The target is a DUF4406 domain-containing protein from Eubacteriales.

Target sequence: MLEIQAIKKSASTTNGHVVSDPVFCMIPASKDLNTLAGLYKKELEAAAFKGAETIYFPSLSCSSQPLLFRAISQIYRTILDFGDAGDTSVKKVCIVCEDDDIRNTYMVVWNFYYAGTKNARMNDGRWD

Starting binder: SIREEFREEFSEDDVLNMLEALLKVIKSNKEEVKKILKESGGDEKKIMKEILKLMIKHGVSEKDLEIFEMNMKGGNTKPIVKWIKSILKQ

A model of the two together, with the target as the first chain:
Amino acid sequence: MLEIQAIKKSASTTNGHVVSDPVFCMIPASKDLNTLAGLYKKELEAAAFKGAETIYFPSLSCSSQPLLFRAISQIYRTILDFGDAGDTSVKKVCIVCEDDDIRNTYMVVWNFYYAGTKNARMNDGRWD
Amino acid sequence: SIREEFREEFSEDDVLNMLEALLKVIKSNKEEVKKILKESGGDEKKIMKEILKLMIKHGVSEKDLEIFEMNMKGGNTKPIVKWIKSILKQ
């Protein structure tokens, strides 16, 4: 079962156990949702090829994405489709958020549509 | 589960439209939402009921109200309340 988190940036290094073979991704800003999904997919596939267990993505920002709810939902869809596509080394995907405003937006989108999905679990990320 | 049945009835697009409507109501009525939070004393279920009443008052569609109400019954309301609080700080 794939684990998904949305965490505050300051919590990502101080409160967790050291994870084996982390991958930290850079995602160029894009207003096109299909392009954005493709960038996430490419990074997920690259991490799996390397045998990574945990991957870290940057969060979107309100200023760079006019369709924020839809973009977040597309990112979740991409991650979930990746998890369904096959058996990979990747067990955890973490969205690293600049602030509580964006983190809470990720959590709300998850809560209203994706909560209770069979193939993944959201961790509340209380360690901020 | 309720959530699996919910996803069979309501599309991703339906849910995202409801979130846009909810956001608009909160942003347009920040002082009333602050009053709801203060008077509810941290009771998340009461907060959600009062937000639903506010959505009705402002003419939110029946479909969006149904989506919100079903999430009240089957979901964890804590992330929703945290999100509302973060909107009010803006």
């Amino acid at each position: 079962m794939l684990e998904i988190q949305a965490i505050k940036k300051s919590a990502s290094t101080t409160n967790g156990h050291v994870v084996s073979d982390p991958v930290f991704c850079m995602i160029p800003a894009s207003k096109d949702l299909n392009t954005l999904a493709g960038l996430y997919k490419k990074e997920l596939e690259a991490a799996a090829f390397k045998g990574a267990e945990t991957i870290y993505f940057p969060s979107l920002s309100c200023s760079s994405q006019p369709l924020l709810f839809r973009a977040i939902s597309q990112i979740y869809r991409t991650i979930l489709d990746f998890g369904d596509a096959g058996d990979t080394s990747v067990k955890k995907v973490c969205i690293v958020c600049e602030d509580d405003d964006i983190r809470n937006t990720y959590m709300v989108v998850w809560n209203f549509y994706y909560a209770g999905t069979k193939n993944a679990r959201m961790n509340d990320g209380r360690w901020d | 589960s309720i959530r699996e049945e919910f996803r069979e009835e309501f599309s991703e697009d339906d849910v995202l439209n409801m979130l846009e409507a909810l956001l608009k109501v909160i942003k347009s009525n920040k002082e009333e939402v602050k009053k709801i939070l203060k008077e509810s004393g941290g009771d998340e279920k009461k907060i959600m009921k009062e937000i639903l009443k506010l959505m009705i008052k402002h003419g939110v569609s029946e479909k969006d109200l149904e989506i919100f109400e079903m999430n009240m019954k089957g979901g964890n309301t804590k992330p929703i309340v945290k999100w509302i609080k973060s909107i009010l700080k803006q």

All structures and binding changes here are computed predictions, not laboratory measurements.

What does V15L/I80W do to the starting binder? This mutant is strongly disfavored by the calculation, so the start remains the parent, the design each mutant is built from and compared with. Position 15 in helix 2 still touches the target's F112 and Y113, and position 80 in helix 6 still touches F112. The larger side chains find no new partners, while binder E4 loses its salt bridge to target K118. Crowding around F112 is plausible, though either swap could be responsible.

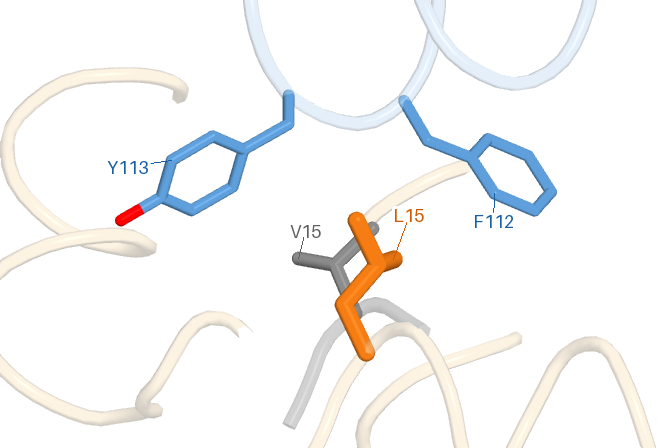
V15L beside target F112 and Y113, with the old side chain in gray, the new one in orange and target residues in blue. In every panel, a dashed line is a polar contact in that particular model; the text follows the consensus of the predictions, so the two can differ.

How does L23Q/N71E compare? It is predicted to be harmful. In helix 2, Q23 meets the target's F69 as leucine did, but offers that ring a more polar surface. In helix 5, E71 stays against target F112 and adds a hydrogen bond to N111, while binder K82 loses its backbone bond to target N104. Putting an amide and a charge against aromatic rings may cost more than the new bond returns.

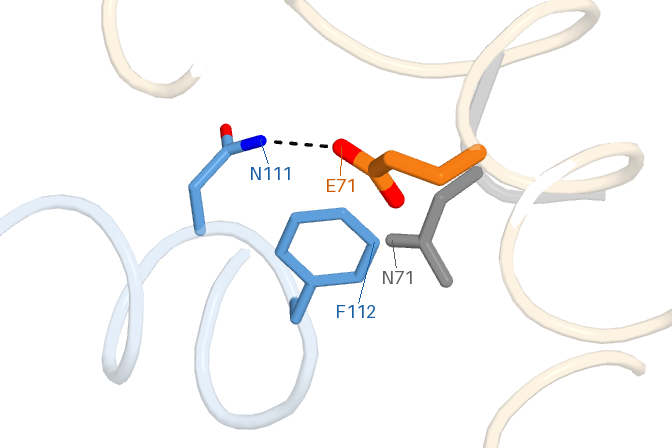
N71E with target N111 and F112.

What about I80K/K82N, both in helix 6? The calculation favors this mutant, and it becomes the parent. K80 keeps isoleucine's contact with the target's F112 and adds a hydrogen bond to N111, a dual role suited to lysine's long carbon chain and polar tip. N82 only grazes target N104, where K82 made a backbone bond, but it removes a positive charge from beside target R103. Binder N71 also gains a hydrogen bond to the F112 backbone. Both the added bonds and the relief of repulsion could contribute.

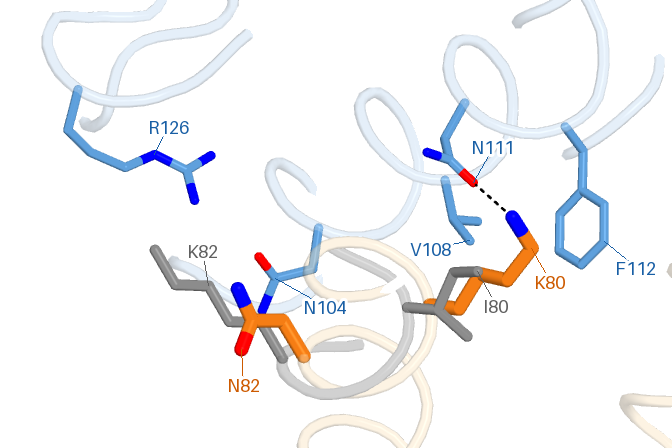
I80K and K82N with target N104, V108, N111, F112 and R126.

Does R3Y/Q90N change anything? It is predicted to be harmless but no help, and the parent stays. In helix 1, Y3 gives up arginine's hydrogen bond to the target's N111 backbone and lies against A115 and G116. At the binder's tail, N90 hydrogen-bonds to target D101, which Q90 only brushed. The gains and losses may cancel, or these positions may matter little in this parent.

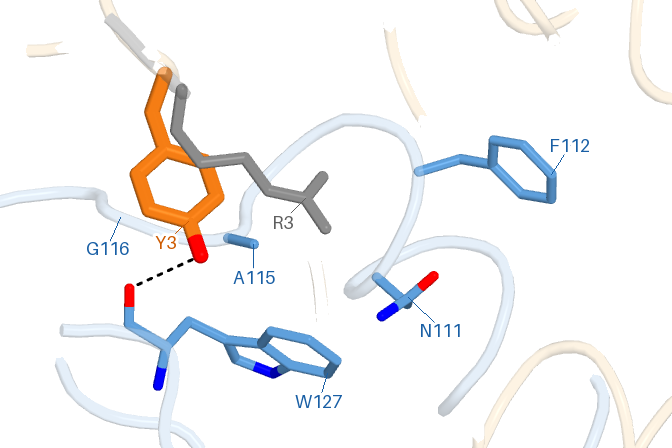
R3Y with target N111, F112, A115, G116 and W127.

What follows from L19E/K89I? The computed result is essentially unchanged, and neither swap is kept. L19 in helix 2 rested against the target's F69 and F112. E19 keeps F69, leaves F112, and forms a salt bridge with R70 and a hydrogen bond to Y113. Position 89 in helix 6 has no lasting contact before or after. The binder is posed differently, however, so this does not show that a charge fits leucine's original site.

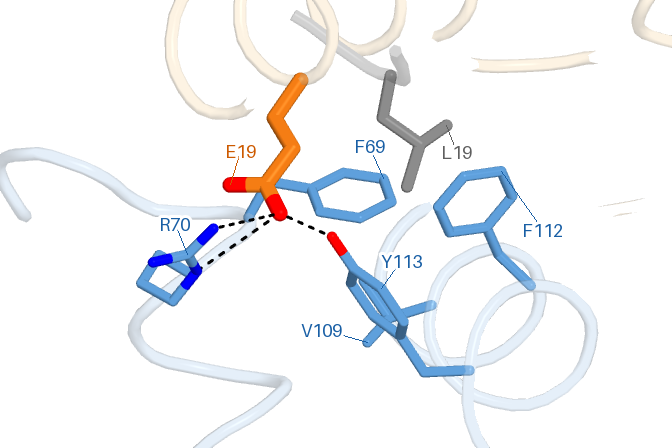
L19E with target F69, R70, V109, F112 and Y113.

How does E12P/S86A fare? The pair is computed to be unfavorable. E12, early in helix 2, hydrogen-bonded to the target's S73 and Y114 and formed a salt bridge with R77. Proline retains only the contact with target Y113. In helix 6, A86 lacks the hydroxyl that bonded to target N104 and hardly reaches N104 or D101. Both swaps remove polar links, which probably explains the decline.

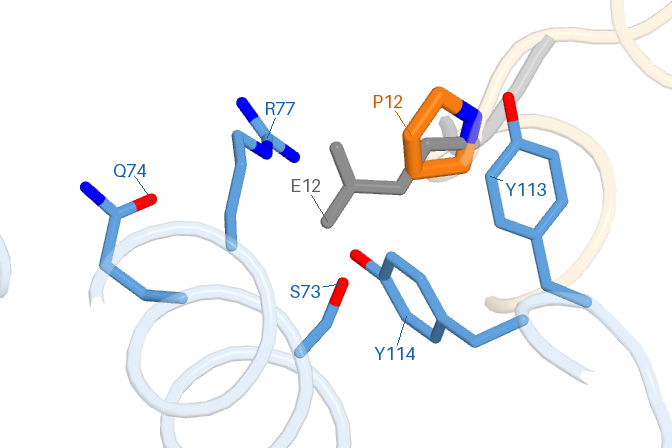
E12P with target S73, Q74, R77, Y113 and Y114.

What happens with R7F/E12Y? The calculation disfavors it. R7 in helix 1 hydrogen-bonded to the backbone of the target's Y113, A115 and G116, which phenylalanine's side chain cannot do. Y12 lies against target R77 but loses glutamate's salt bridge and hydrogen bonds. Both rings touch target Y113, yet nonpolar contact appears to be a poor substitute for the polar network around it.

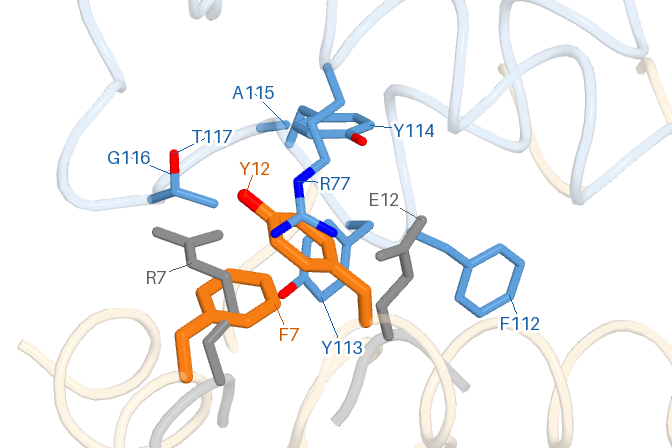
R7F and E12Y with target R77, Y113, Y114, A115 and G116.

What is the effect of L23Y/E32K? This mutant is predicted to be helpful and becomes the new parent. L23 touched only the target's F69, whereas tyrosine's broad ring also covers Q65 and P66. Position 32 in helix 3 has no lasting target contact with either charge. Elsewhere, binder N76 gains a backbone-to-backbone hydrogen bond with target W127, and binder R3 shifts its bond from the backbone of target N111 to that of F112. The wider footprint of Y23 is the most direct explanation, although K32 may contribute indirectly.

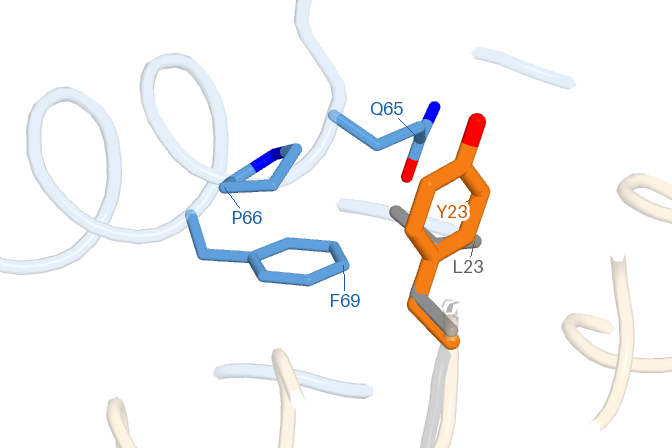
L23Y with target Q65, P66 and F69.

Where does Y23A/K80M leave the design? It is computed to be very unfavorable. Alanine is too short to hold the target's Q65, P66 or F69. M80 touches target V108 and F112 but loses lysine's hydrogen bond to N111. The result fits the idea that both the ring at 23 and the polar tip at 80 are useful, without showing which matters more.

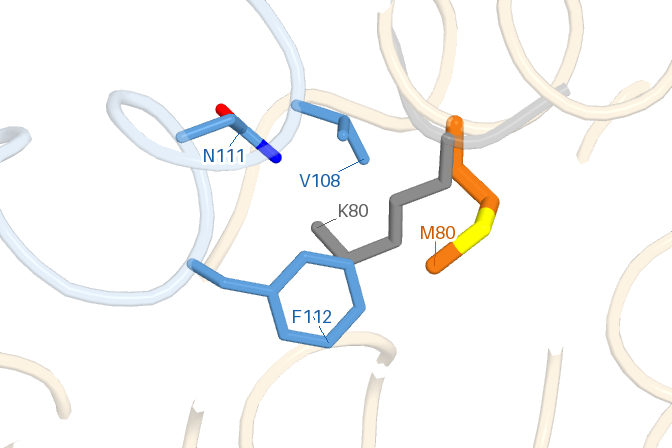
K80M with target V108, N111 and F112.

How about N71M/G75Y? These swaps are predicted to be harmful. N71 hydrogen-bonded to the target's F112 backbone and touched both F112 and W127, while methionine keeps only the nonpolar contact with F112. In the loop after helix 5, Y75 reaches target A115, but binder N76 loses its bond to W127. Replacing a flexible glycine may reshape the loop, adding to the loss of the amide at 71.

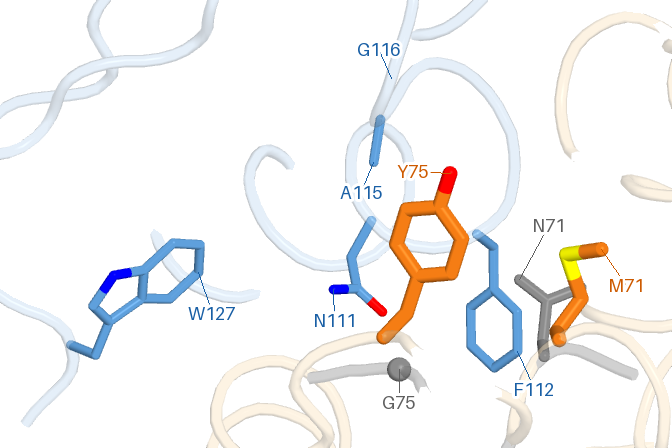
N71M and G75Y with target N111, F112, A115, G116 and W127.

What does F6R/Q90F bring? It is disfavored by the calculation, and the pose shifts. F6 in helix 1 only brushed the target's F112 and Y113, and R6 makes no lasting contact. F90 lies against target D101, a carboxylate with which it cannot form a side-chain hydrogen bond. Binder R3 and R7 lose their bonds to the backbone of target F112 and Y113, respectively. F6 may help position helix 1, but its own slight contacts do not explain the outcome.

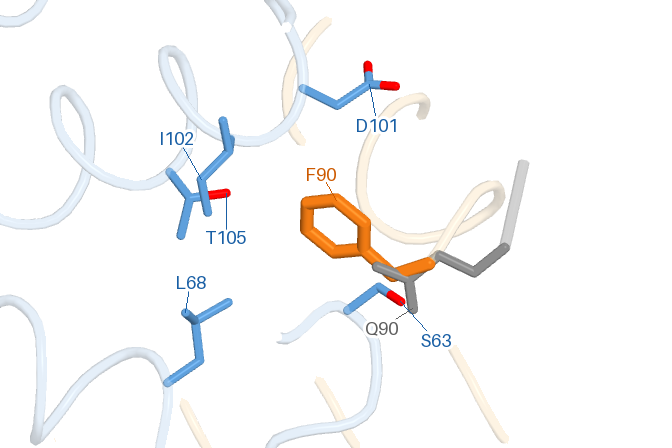
Q90F, with the old binder laid onto the new pose, near target S63, L68, D101, I102 and T105.

What comes of N71I/N82K? The calculation disfavors this mutant heavily. I71 still touches the target's F112 but loses the hydrogen bond to its backbone and the contact with W127. K82 loses the backbone bond that N82 makes to target N104 in this parent. It also restores the charge that sat near target R103 in the starting design, so renewed repulsion is possible, though not established.

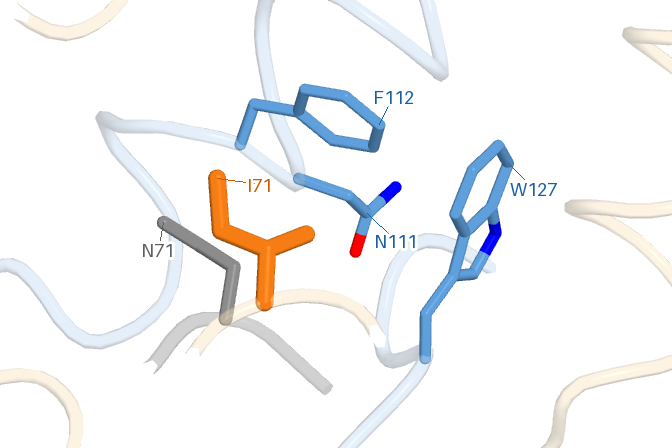
N71I with target N111, F112 and W127.

How does the binder respond to L19F/M70I? The pair is predicted to be very harmful. F19 keeps leucine's contacts with the target's F69 and F112 and adds V108, but binder V15 loses F112 and binder R7 loses its bond to the target's A115 backbone. In helix 5, binder M70 only grazed target W127, and isoleucine makes no lasting contact. The larger ring may push helix 2 out of place, or the branched isoleucine may disturb helix 5.

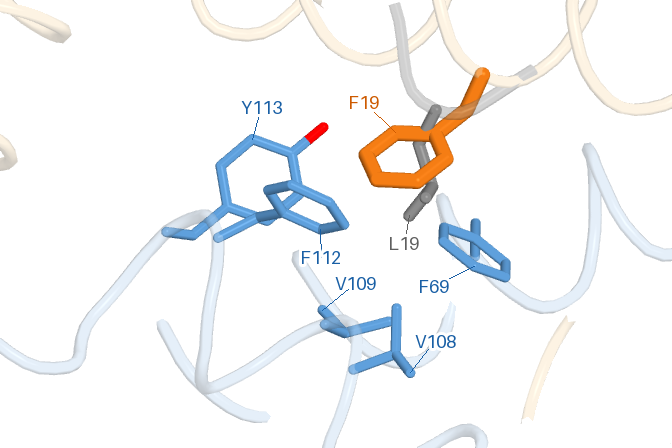
L19F with target F69, V108, V109, F112 and Y113.

And E12L/K89D? This combination is computed to be unfavorable. L12 touches the target's Y113 and Y114 but cannot reproduce glutamate's hydrogen bonds to S73 and Y114. In this parent, K89 forms a salt bridge with target D101, and aspartate replaces that partner with a like charge that makes no lasting contact. Either loss could account for the result.

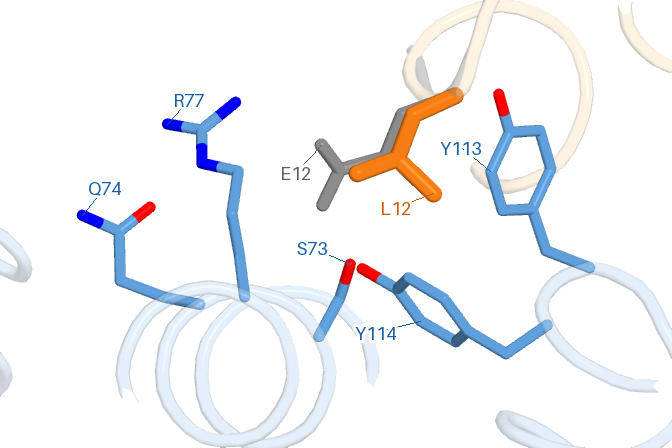
E12L with target S73, Q74, R77, Y113 and Y114.

What does the calculation make of F10L/N71P? It disfavors the mutant. F10, in the loop before helix 2, lightly touched the target's Y113, and leucine falls away from it. P71 loses all of asparagine's contacts with target F112 and W127. Proline also lacks a backbone NH and may distort helix 5, which makes it the more obvious suspect, though the swaps are not separated.

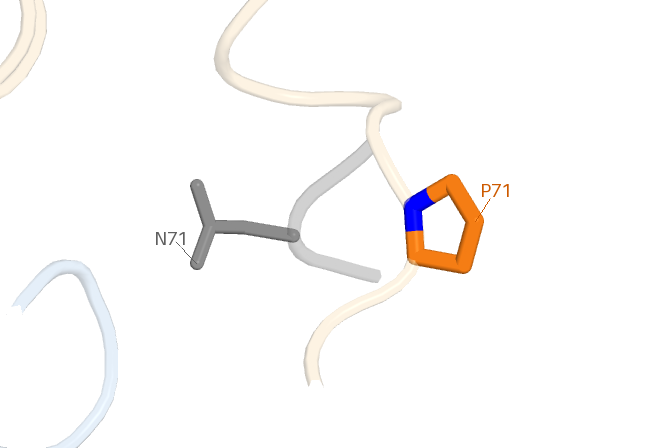
N71P, with the old binder laid onto the new pose and no target residue close enough to be drawn.

How does E4D/F10G turn out? It is predicted to be harmful. D4 in helix 1 keeps the negative charge but loses the salt bridge to the target's K118, presumably because it is one carbon shorter. G10 gives up the light contact with target Y113 and may loosen its loop. Consistent with that, binder R3 and R7 lose their bonds to the backbone of target F112 and Y113.

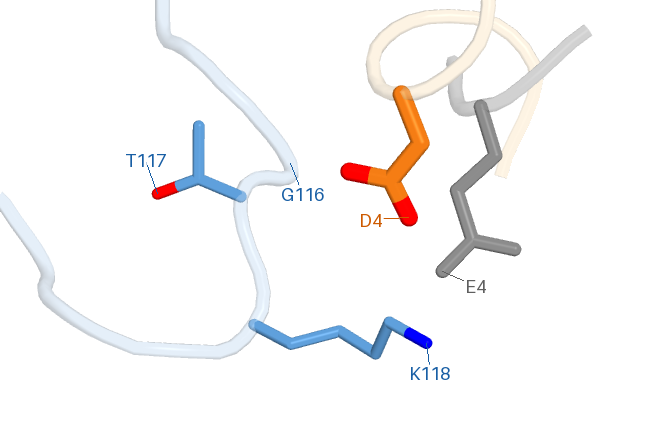
E4D with target G116, T117 and K118.

What results from F10V/N76L? These loop swaps are computed to be unfavorable. V10 brushes the target's Y113 much as phenylalanine did, while L76 loses the backbone hydrogen bonds to target N111 and W127. Leucine has the same backbone groups as asparagine, so the loss suggests a change in the loop's shape or placement. Every mutant at position 10 has fared worse, so F10 may also have a structural role.

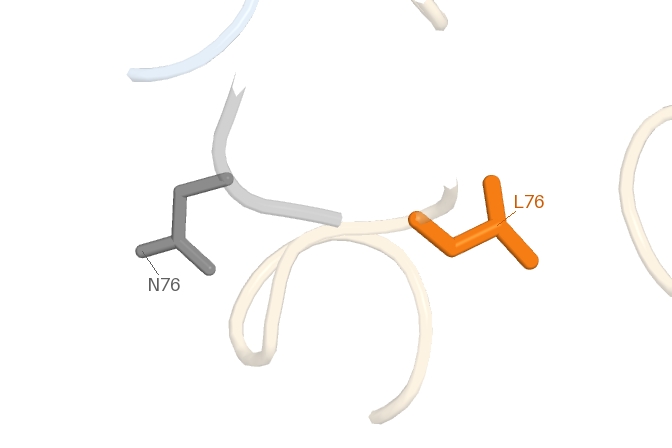
N76L, with the old binder laid onto the new pose and no target residue close enough to be drawn.

What is the outcome for E12F/P79Y? The calculation strongly disfavors it. F12 rests against the target's R77 and Y113 but loses the hydrogen bonds to S73 and Y114. In helix 6, P79 fitted against target M107 and N111, whereas the larger tyrosine keeps only M107. Binder N76 also loses its bond to target W127. Proline may help set the turn from that loop into the helix, so the cost may come from both sites.

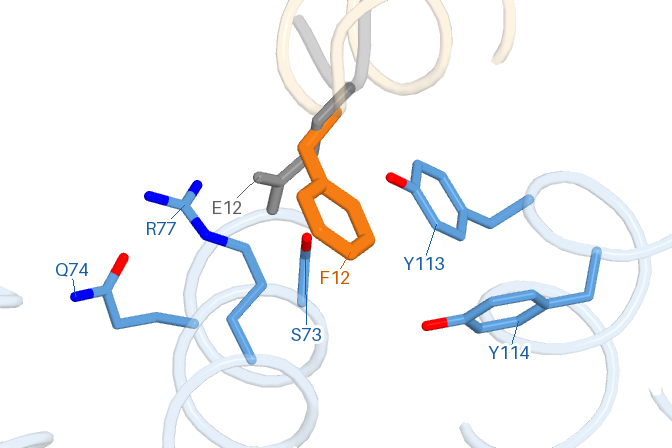
E12F with target S73, Q74, R77, Y113 and Y114.

The best design overall carries L23Y/E32K/I80K/K82N. It is computed to be far more favorable than the start, and its interface is predicted with confidence.

Final binder: SIREEFREEFSEDDVLNMLEALYKVIKSNKEKVKKILKESGGDEKKIMKEILKLMIKHGVSEKDLEIFEMNMKGGNTKPKVNWIKSILKQ

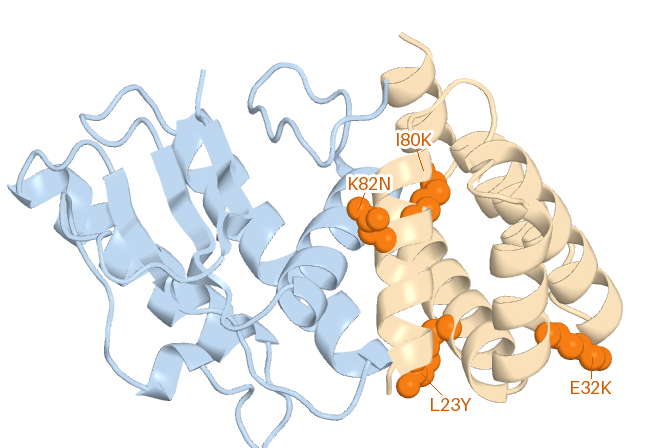
The whole final complex, with the target in pale blue, the binder in pale orange and the side chains that differ from the start as orange spheres.

What, then, does this target want from a binder? Every mutant paired two swaps, so preferences at single positions are inferences. The predictions favor a closely fitted nonpolar center over the target's F69, F112 and Y113, supplied by binder V15, L16, M18, L19, L22, F68 and W83. Mutants with extra bulk at 15 or 19 fare much worse. At the edge, a broad ring at 23 is favored, covering target Q65, P66 and F69.

Around that center, the predictions favor polar side chains of the right reach. Binder E12 bonds to target S73 and Y114, and every mutant replacing it is disfavored. The same holds for binder N71, whose small amide bonds to the target's F112 backbone. Position 80 appears to suit a long chain with a polar tip for target N111, and position 82 a neutral residue near target R103. Binder R7 holds the backbone of target Y113 and A115, E4 pairs with target K118, and D13 and N17 engage target R70. Binder S86 and K89 meet target D101.

The calculations argue against trading these polar groups for nonpolar ones, shortening E4 or Y23, or putting a like charge near target R103 or D101. They also favor leaving binder F10, G75, N76 and P79 alone, probably because these shape the loops that bring the contacting residues into place.